An exposed phenylalanine, set among glutamates along a mostly helical surface, marked the binding site on this ArsR family transcriptional regulator from Pseudomonas. A 91-residue minibinder faced it with two helices. Every structure and binding outcome here was computed, with no laboratory measurement behind it.

Target sequence: MKRNNLLAKEILEMVSTEDNSGGGLYRSEIFGIFTERYAHQGAGLEPAVSYHLHLLETAGFVKVTRTDHDEDNFEMTWAGHDFIEAN

Starting binder: SKELKEQAENTKEKIKRRITRLKNLIKIYKDAKKELKEKEESGEASEEEIENVKIVIKFLKKVIYNFGLRIIEAIFFYFFLLFLTYIDDNN

Predicted structure:
Amino acid sequence: MKRNNLLAKEILEMVSTEDNSGGGLYRSEIFGIFTERYAHQGAGLEPAVSYHLHLLETAGFVKVTRTDHDEDNFEMTWAGHDFIEAN
Amino acid sequence: SKELKEQAENTKEKIKRRITRLKNLIKIYKDAKKELKEKEESGEASEEEIENVKIVIKFLKKVIYNFGLRIIEAIFFYFFLLFLTYIDDNN
């Protein structure tokens, strides 16, 4: 898959704005929001968002807490905020 | 104190938005099941088209289930915050 900086930024902004308590967002919460926004994207939505979540983790823009049920938790990092502000 | 009450109100508003989103997700799921039935009955849809809709339906079921669990957890947390504000107000 190709990296899409606009999608990466949208995910980071979602984590920032939807996490009022600072505890991060679960994978289902991120996908619930994206599914509602892009209801007509079909089967391609999940792989694209999953790929970008992985990229954001490896870049240090989100902190990921793993779970056994693919319900990982994604927390914003300082570097993630810097990325949003720079782009 | 004042911070606890503000946190509880913010949590309540977050829960309301998430319940609305869950309702929309269930509607999207029901629409996808209707699409699947129509494609299967028409006989004009390819096996690939039908399989793609089934993949979306399976994904939606997982998202709806897990998203619902997150809402339930948030509701328990909200009532915990209300309990804390009650204790704080009566101490």
């Amino acid at each position: 898959m190709k990296r899409n900086n606009l999608l990466a930024k949208e995910i980071l902004e979602m984590v920032s704005t939807e996490d009022n308590s600072g505890g991060g967002l679960y994978r289902s919460e991120i996908f619930g929001i994206f599914t509602e926004r892009y209801a007509h994207q079909g089967a391609g939505l999940e792989p694209a968002v999953s790929y970008h979540l992985h990229l954001l983790e490896t870049a240090g823009f989100v902190k990921v807490t793993r779970t056994d049920h693919d319900e990982d938790n994604f927390e914003m990092t300082w570097a993630g905020h810097d990325f949003i502000e720079a782009n | 104190s004042k911070e606890l009450k503000e946190q509880a109100e913010n949590t309540k508003e977050k829960i309301k938005r998430r319940i609305t989103r869950l309702k929309n997700l269930i509607k999207i799921y029901k629409d996808a099941k209707k699409e699947l039935k129509e494609k299967e009955e028409s006989g004009e849809a390819s096996e690939e088209e039908i399989e793609n809709v089934k993949i979306v339906i399976k994904f939606l079921k997982k998202v709806i289930y897990n998203f619902g669990l997150r809402i339930i957890e948030a509701i328990f947390f909200y009532f915990f915050l209300l309990f804390l504000t009650y204790i704080d107000d009566n101490n």

Each design was made from, and compared with, the best one so far, called the baseline. Mutations always refer to the binder.

## Design 1: N24M

Asn24, on the binder's first helix, hydrogen-bonded to target Glu36 and rested against it. With N24M, the prediction was that the binder might well bind less avidly. Methionine still touched Glu36 but lost the hydrogen bond, and binder Arg21 and Ile28 lost some packing. The position seemed to suit a hydrogen-bond donor.

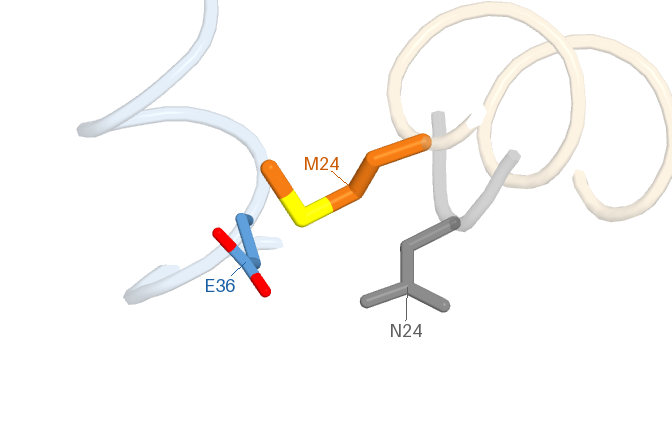
N24M beside target Glu36, with the old side chain gray, the new one orange and the target blue. Dashes in these pictures mark polar contacts in a single prediction; the discussion ignores those that don't recur across predictions.

## Design 2: K14S and F67D

Lys14, on the first helix, grazed target Asn20, while Phe67, on the second, lay against target Glu29. Basically, K14S with F67D pushed predicted binding downward. Ser14 remained marginal, Asp67 hydrogen-bonded to target Ser28, and binder Val63 lost contact with target Phe31. Trading a ring for an acid near Glu29 was a plausible cause, though the mutations were not separated.

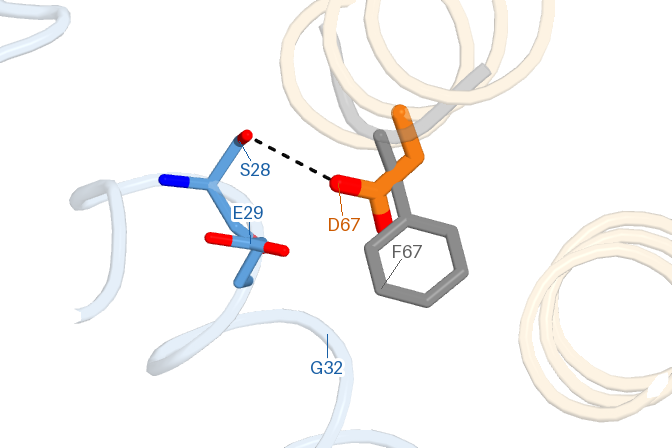
F67D with target Ser28, Glu29 and Gly32.

## Design 3: F59D

Phe59, on the second helix, sat against target Phe31 and Glu46. F59D probably impaired binding severely, going by the prediction. The binder could no longer be placed reliably. Aspartate presumably both removed the aromatic packing and brought a negative charge close to Glu46.

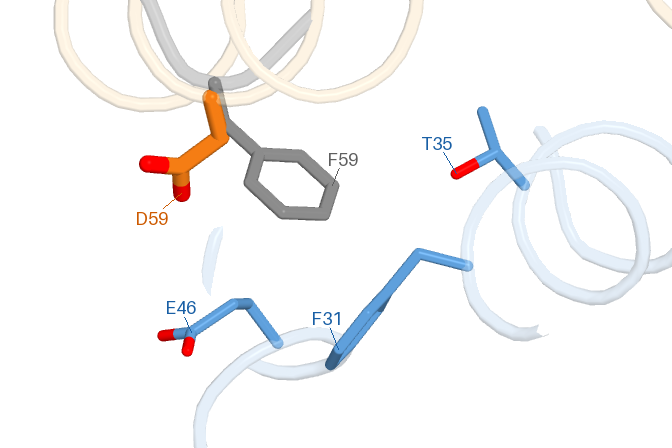
F59D laid onto the baseline pose, with target Phe31, Thr35 and Glu46.

## Design 4: V63W and R70W

Further along that helix, Val63 touched target Phe31, and Arg70 lay across target Tyr26 and Glu29 while forming a salt bridge with Glu71. With V63W and R70W, the binder was expected to bind far less avidly. No dependable pose emerged. Crowding by two large rings, loss of the charge pair, or both could have been responsible.

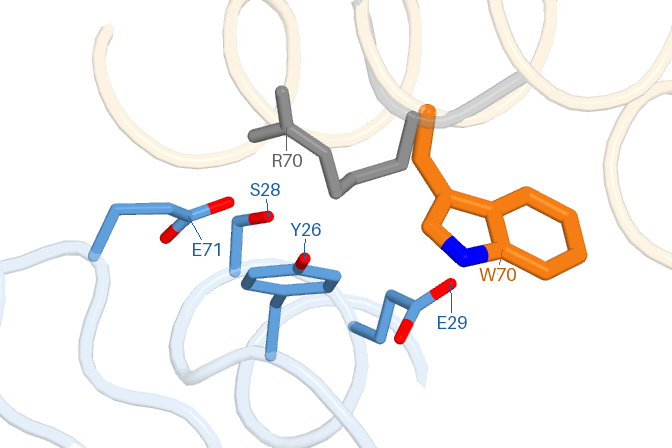
R70W laid onto the baseline pose, with target Tyr26, Ser28, Glu29 and Glu71.

## Design 5: V63W

Here only Val63, the small side chain against target Phe31, changed. V63W pushed computed binding downward and left the pose uncertain. Tryptophan was likely too bulky for the space. The drop was smaller than in the double mutant, suggesting that R70W had done additional harm.

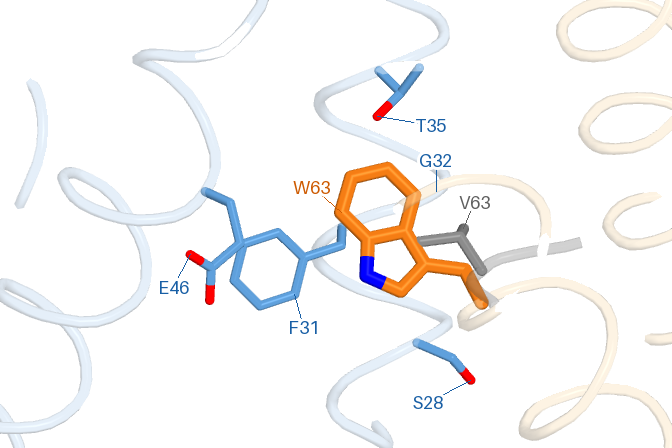
V63W with target Ser28, Phe31, Gly32, Thr35 and Glu46.

## Design 6: N24H and L25S

Asn24 hydrogen-bonded to target Glu36, and its neighbor Leu25 covered target Gly32 and Thr35. N24H with L25S was predicted to impair binding greatly. There was no trustworthy pose to inspect. Glycine leaves room on a helix for a partner's nonpolar side chain, which serine would fill poorly, but histidine may have contributed too.

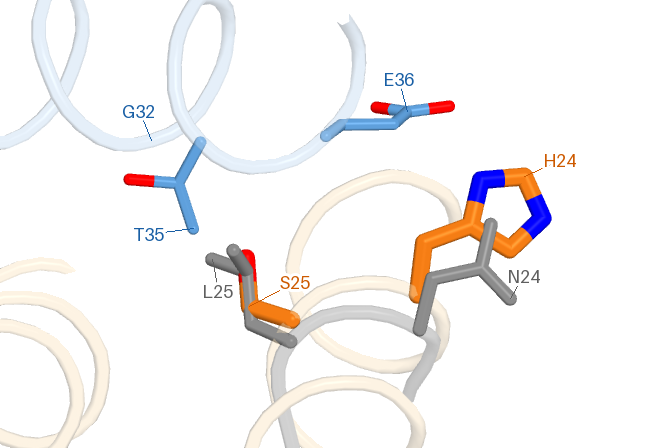
N24H and L25S with target Gly32, Thr35 and Glu36.

## Design 7: K14M

Lys14 made only glancing contact with Asn20, in a target loop. With K14M, the binder was predicted to bind much more avidly, and this became the baseline. Met14 packed against Asn20, binder Thr11 gained a hydrogen bond to that same residue, and binder Arg18 gained a salt bridge and a backbone hydrogen bond to target Glu18. Binder Arg21 lost contact with target Gly32. The flexible, uncharged methionine apparently let this stretch of helix settle against the target.

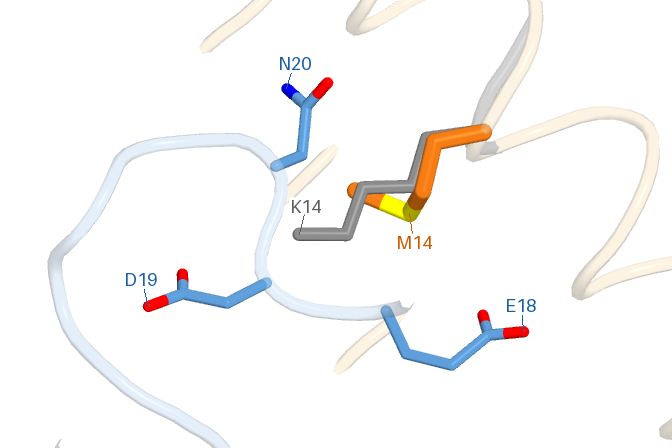
K14M with target Glu18, Asp19 and Asn20.

## Design 8: N24D and K62R

Asn24 still hydrogen-bonded to target Glu36, while Lys62, on the second helix, only brushed target His69 and Asp70. Basically, N24D with K62R pushed modelled binding downward. Arg62 formed a salt bridge with target Glu46, but Asp24 put a like charge beside Glu36, and binder Ile55 slipped off target Ala43. Replacing a hydrogen bond with repulsion likely outweighed the new bridge.

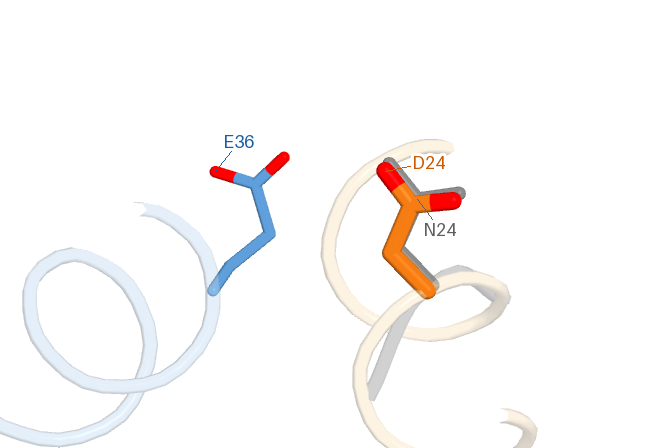
N24D beside target Glu36.

## Design 9: R18H and R21Y

These first-helix arginines both formed salt bridges with target Glu18, with Arg18 also reaching target Glu29 and Arg21 reaching target Glu36. By the prediction, R18H with R21Y probably impaired binding badly. The pose was unresolved. Removing two positive charges from such an acidic patch was the likely problem, although the share of each was unknown.

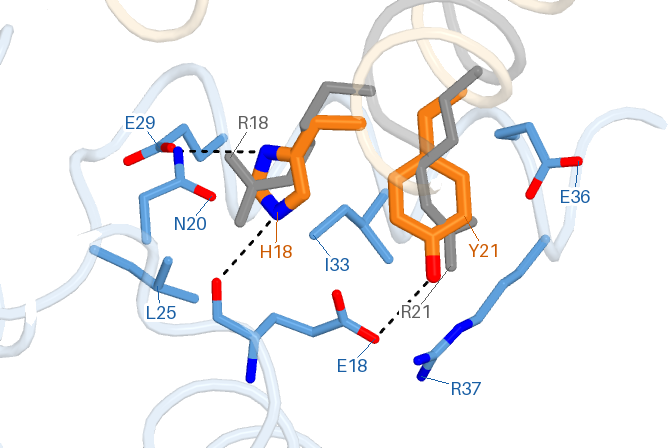
R18H and R21Y with target residues including Glu18, Glu29, Ile33 and Glu36.

## Design 10: N66Y

Asn66, on the second helix, rested on target Glu71. With N66Y, the binder was expected to bind more avidly, so the mutation joined K14M in the baseline. Tyr66 contacted both His69 and Glu71 in the target loop, and binder Lys62 hydrogen-bonded to the His69 backbone. Binder Ile28 gained packing with target Thr35, while Ile55 lost it with target Ala43. The broad ring plausibly covered more of the loop than asparagine could.

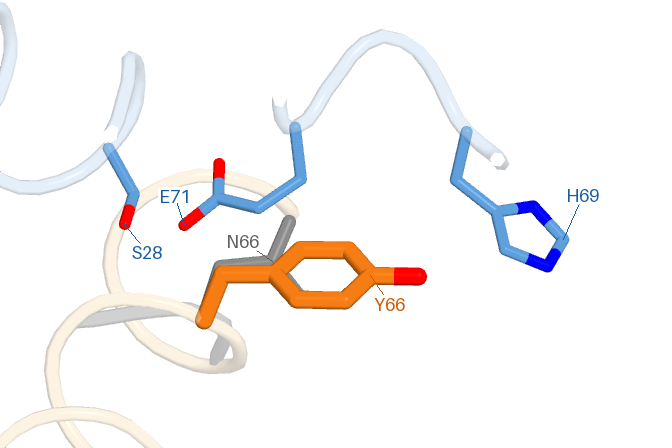
N66Y with target Ser28, His69 and Glu71.

## Design 11: K62N

Lys62 now donated a hydrogen bond to the backbone of target His69. K62N basically moved predicted binding nowhere and was not kept. Asn62 had no lasting target contact, while the backbone of binder Phe67 gained a hydrogen bond to target Ser28. Either the lysine's bond was worth little or the new one compensated.

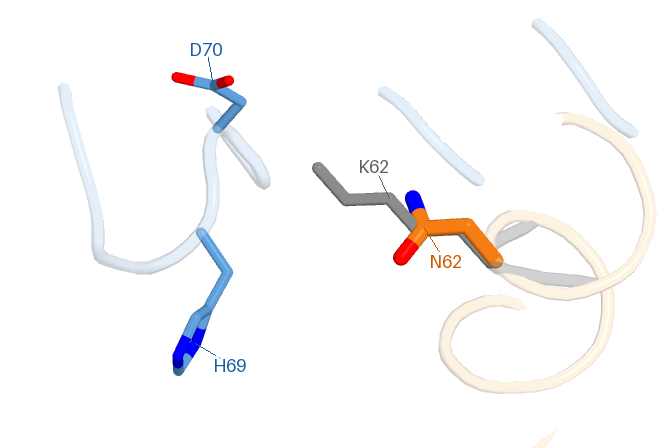
K62N with target His69 and Asp70.

## Design 12: Y66I

Tyr66 spanned target His69 and Glu71. Y66I was computed to impair binding. Isoleucine touched target Ser28 instead, and binder Asn52 and Val56 lost their packing around target Ala43. New salt bridges from binder Lys62 and Arg70 did not make up the difference. A short, branched side chain seemed unable to reach the loop as tyrosine had.

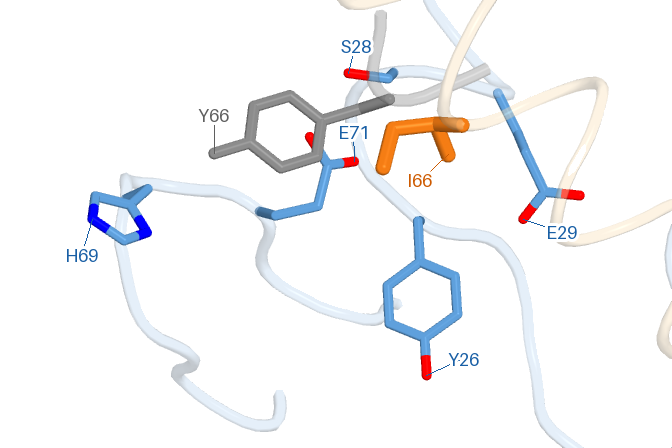
Y66I with target residues including Ser28, His69 and Glu71.

## Design 13: T20H

Thr20, on the first helix, scarcely reached target Glu36. With T20H, the model suggested the binder might well bind just as before, and the baseline stood. Histidine found no steady partner, as would fit a position on the rim of the interface.

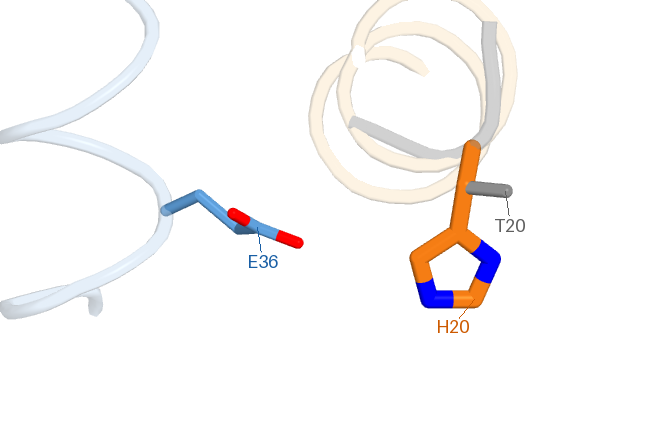
T20H near target Glu36.

## Design 14: Y66A and R70S

Tyr66 lay on target His69 and Glu71, while Arg70 paired with Glu71 and leaned on target Tyr26 and Glu29. Y66A with R70S pushed predicted binding sharply downward. No reliable placement was found. Shortening both side chains presumably stripped away much of the hold on these target loops.

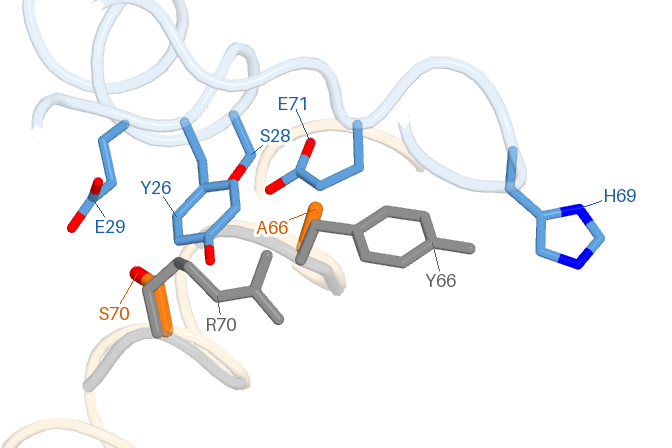
Y66A and R70S with target Tyr26, Ser28, Glu29, His69 and Glu71.

## Design 15: F59L

The ring of Phe59 contacted target Phe31 and Glu46. F59L probably impaired binding, according to the model. Leucine kept Glu46 but lost Phe31, and binder Ile28 came away from target Thr35. Being hydrophobic was apparently insufficient without the ring's reach and flat face.

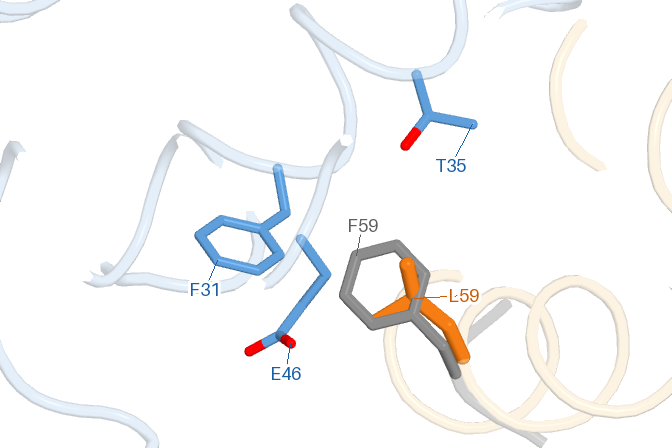
F59L with target Phe31, Thr35 and Glu46.

## Design 16: I55Y and R70N

Ile55, on the second helix, skimmed target Ala43, and Arg70 held its salt bridge with target Glu71. With I55Y and R70N, the binder was predicted to bind less avidly. Tyr55 packed against Ala43 and hydrogen-bonded to target Glu46. Asn70 still touched target Tyr26 and Glu29 and hydrogen-bonded to Ser28 and Glu71. These neutral bonds may not have repaid the lost charge pair, but neither mutation was tested alone.

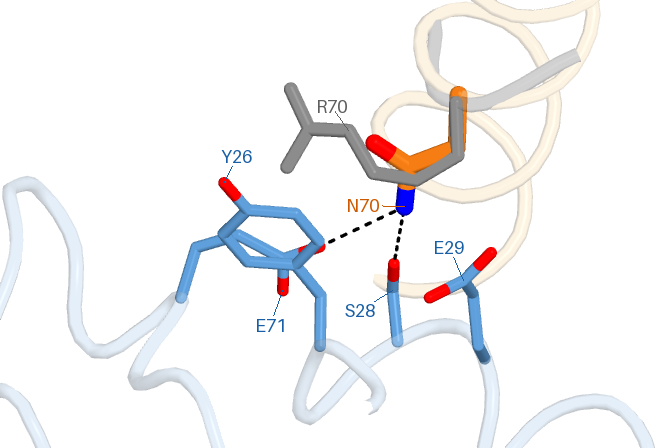
R70N with target Tyr26, Ser28, Glu29 and Glu71.

## Design 17: F59A

This mutation cut Phe59, the partner of target Phe31 and Glu46, down to a methyl group. Basically, F59A pushed computed binding downward. Alanine hardly reached Glu46 and missed Phe31, again pointing to lost ring packing. Aspartate's steeper fall, albeit from an earlier baseline, suggested an extra penalty for charge.

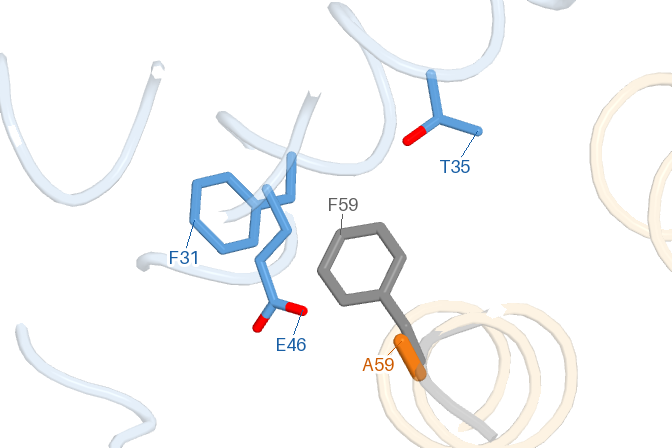
F59A with target Phe31, Thr35 and Glu46.

## Design 18: L60I

Leu60, on the second helix, lay just within reach of target Thr35. L60I made no real difference to predicted binding and was not carried forward. Isoleucine did pack against Thr35, but this swap between similar side chains seemed to add too little to matter.

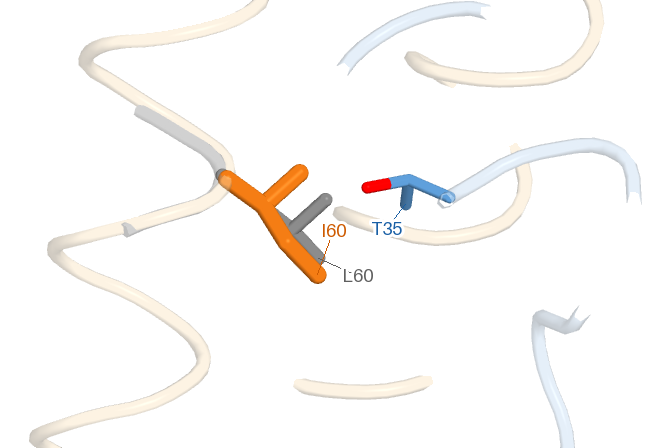
L60I beside target Thr35.

## Design 19: R21T and V56W

Arg21 bridged target Glu18 and Glu36 and touched Ile33, while Val56, on the second helix, sat on target Gly42 and Ala43. With R21T and V56W, the binder was expected to bind more avidly, and both were kept. Trp56 retained valine's contacts and extended to target Thr35, Ala39 and Leu45, although binder Asn52 lost Ala43. Thr21 hydrogen-bonded to Glu36, and binder Arg17 picked up a salt bridge with Glu18. Tryptophan may have filled a shallow nonpolar patch while Arg17 covered for Arg21, but the gain could be assigned only to the pair.

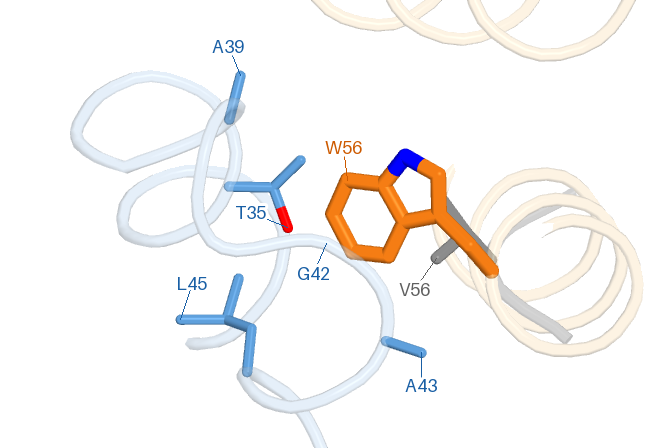
V56W with target Thr35, Ala39, Gly42, Ala43 and Leu45.

## What the predictions favored

Design 19 was the best overall, carrying K14M, R21T, V56W and N66Y, with predicted binding far stronger than at the start.

Final binder: SKELKEQAENTKEMIKRRITTLKNLIKIYKDAKKELKEKEESGEASEEEIENVKIWIKFLKKVIYYFGLRIIEAIFFYFFLLFLTYIDDNN

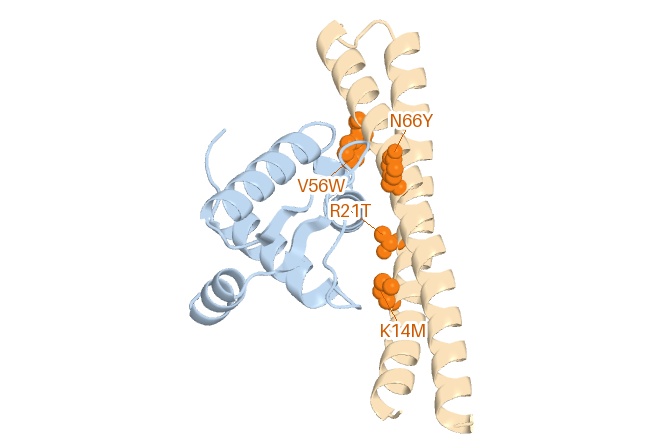
The final complex, with the target pale blue, the binder pale orange and the side chains changed from the start as orange spheres.

At the center, the predictions favored fitted nonpolar side chains: an aromatic ring at binder position 59 and a compact valine at 63, both against target Phe31. Toward the edges, they favored methionine at 14 against target Asn20 and tyrosine at 66 across target His69 and Glu71. Support for binder Leu25, Trp56 and Phe67 came only from paired mutations and was less certain.

Opposite the target's glutamates, they favored donors and positive charges, namely binder Asn24 and, judging from paired mutations, Arg18 and Arg70. Binder positions 20, 60 and 62 tolerated the single substitutions tried, and Arg21 could give way to threonine alongside V56W.

The changes to avoid, on these predictions, were acids facing the target's glutamates, loss of the ring at 59 or 66, tryptophan's bulk at 63, and removal of arginine salt bridges with nothing to take them over.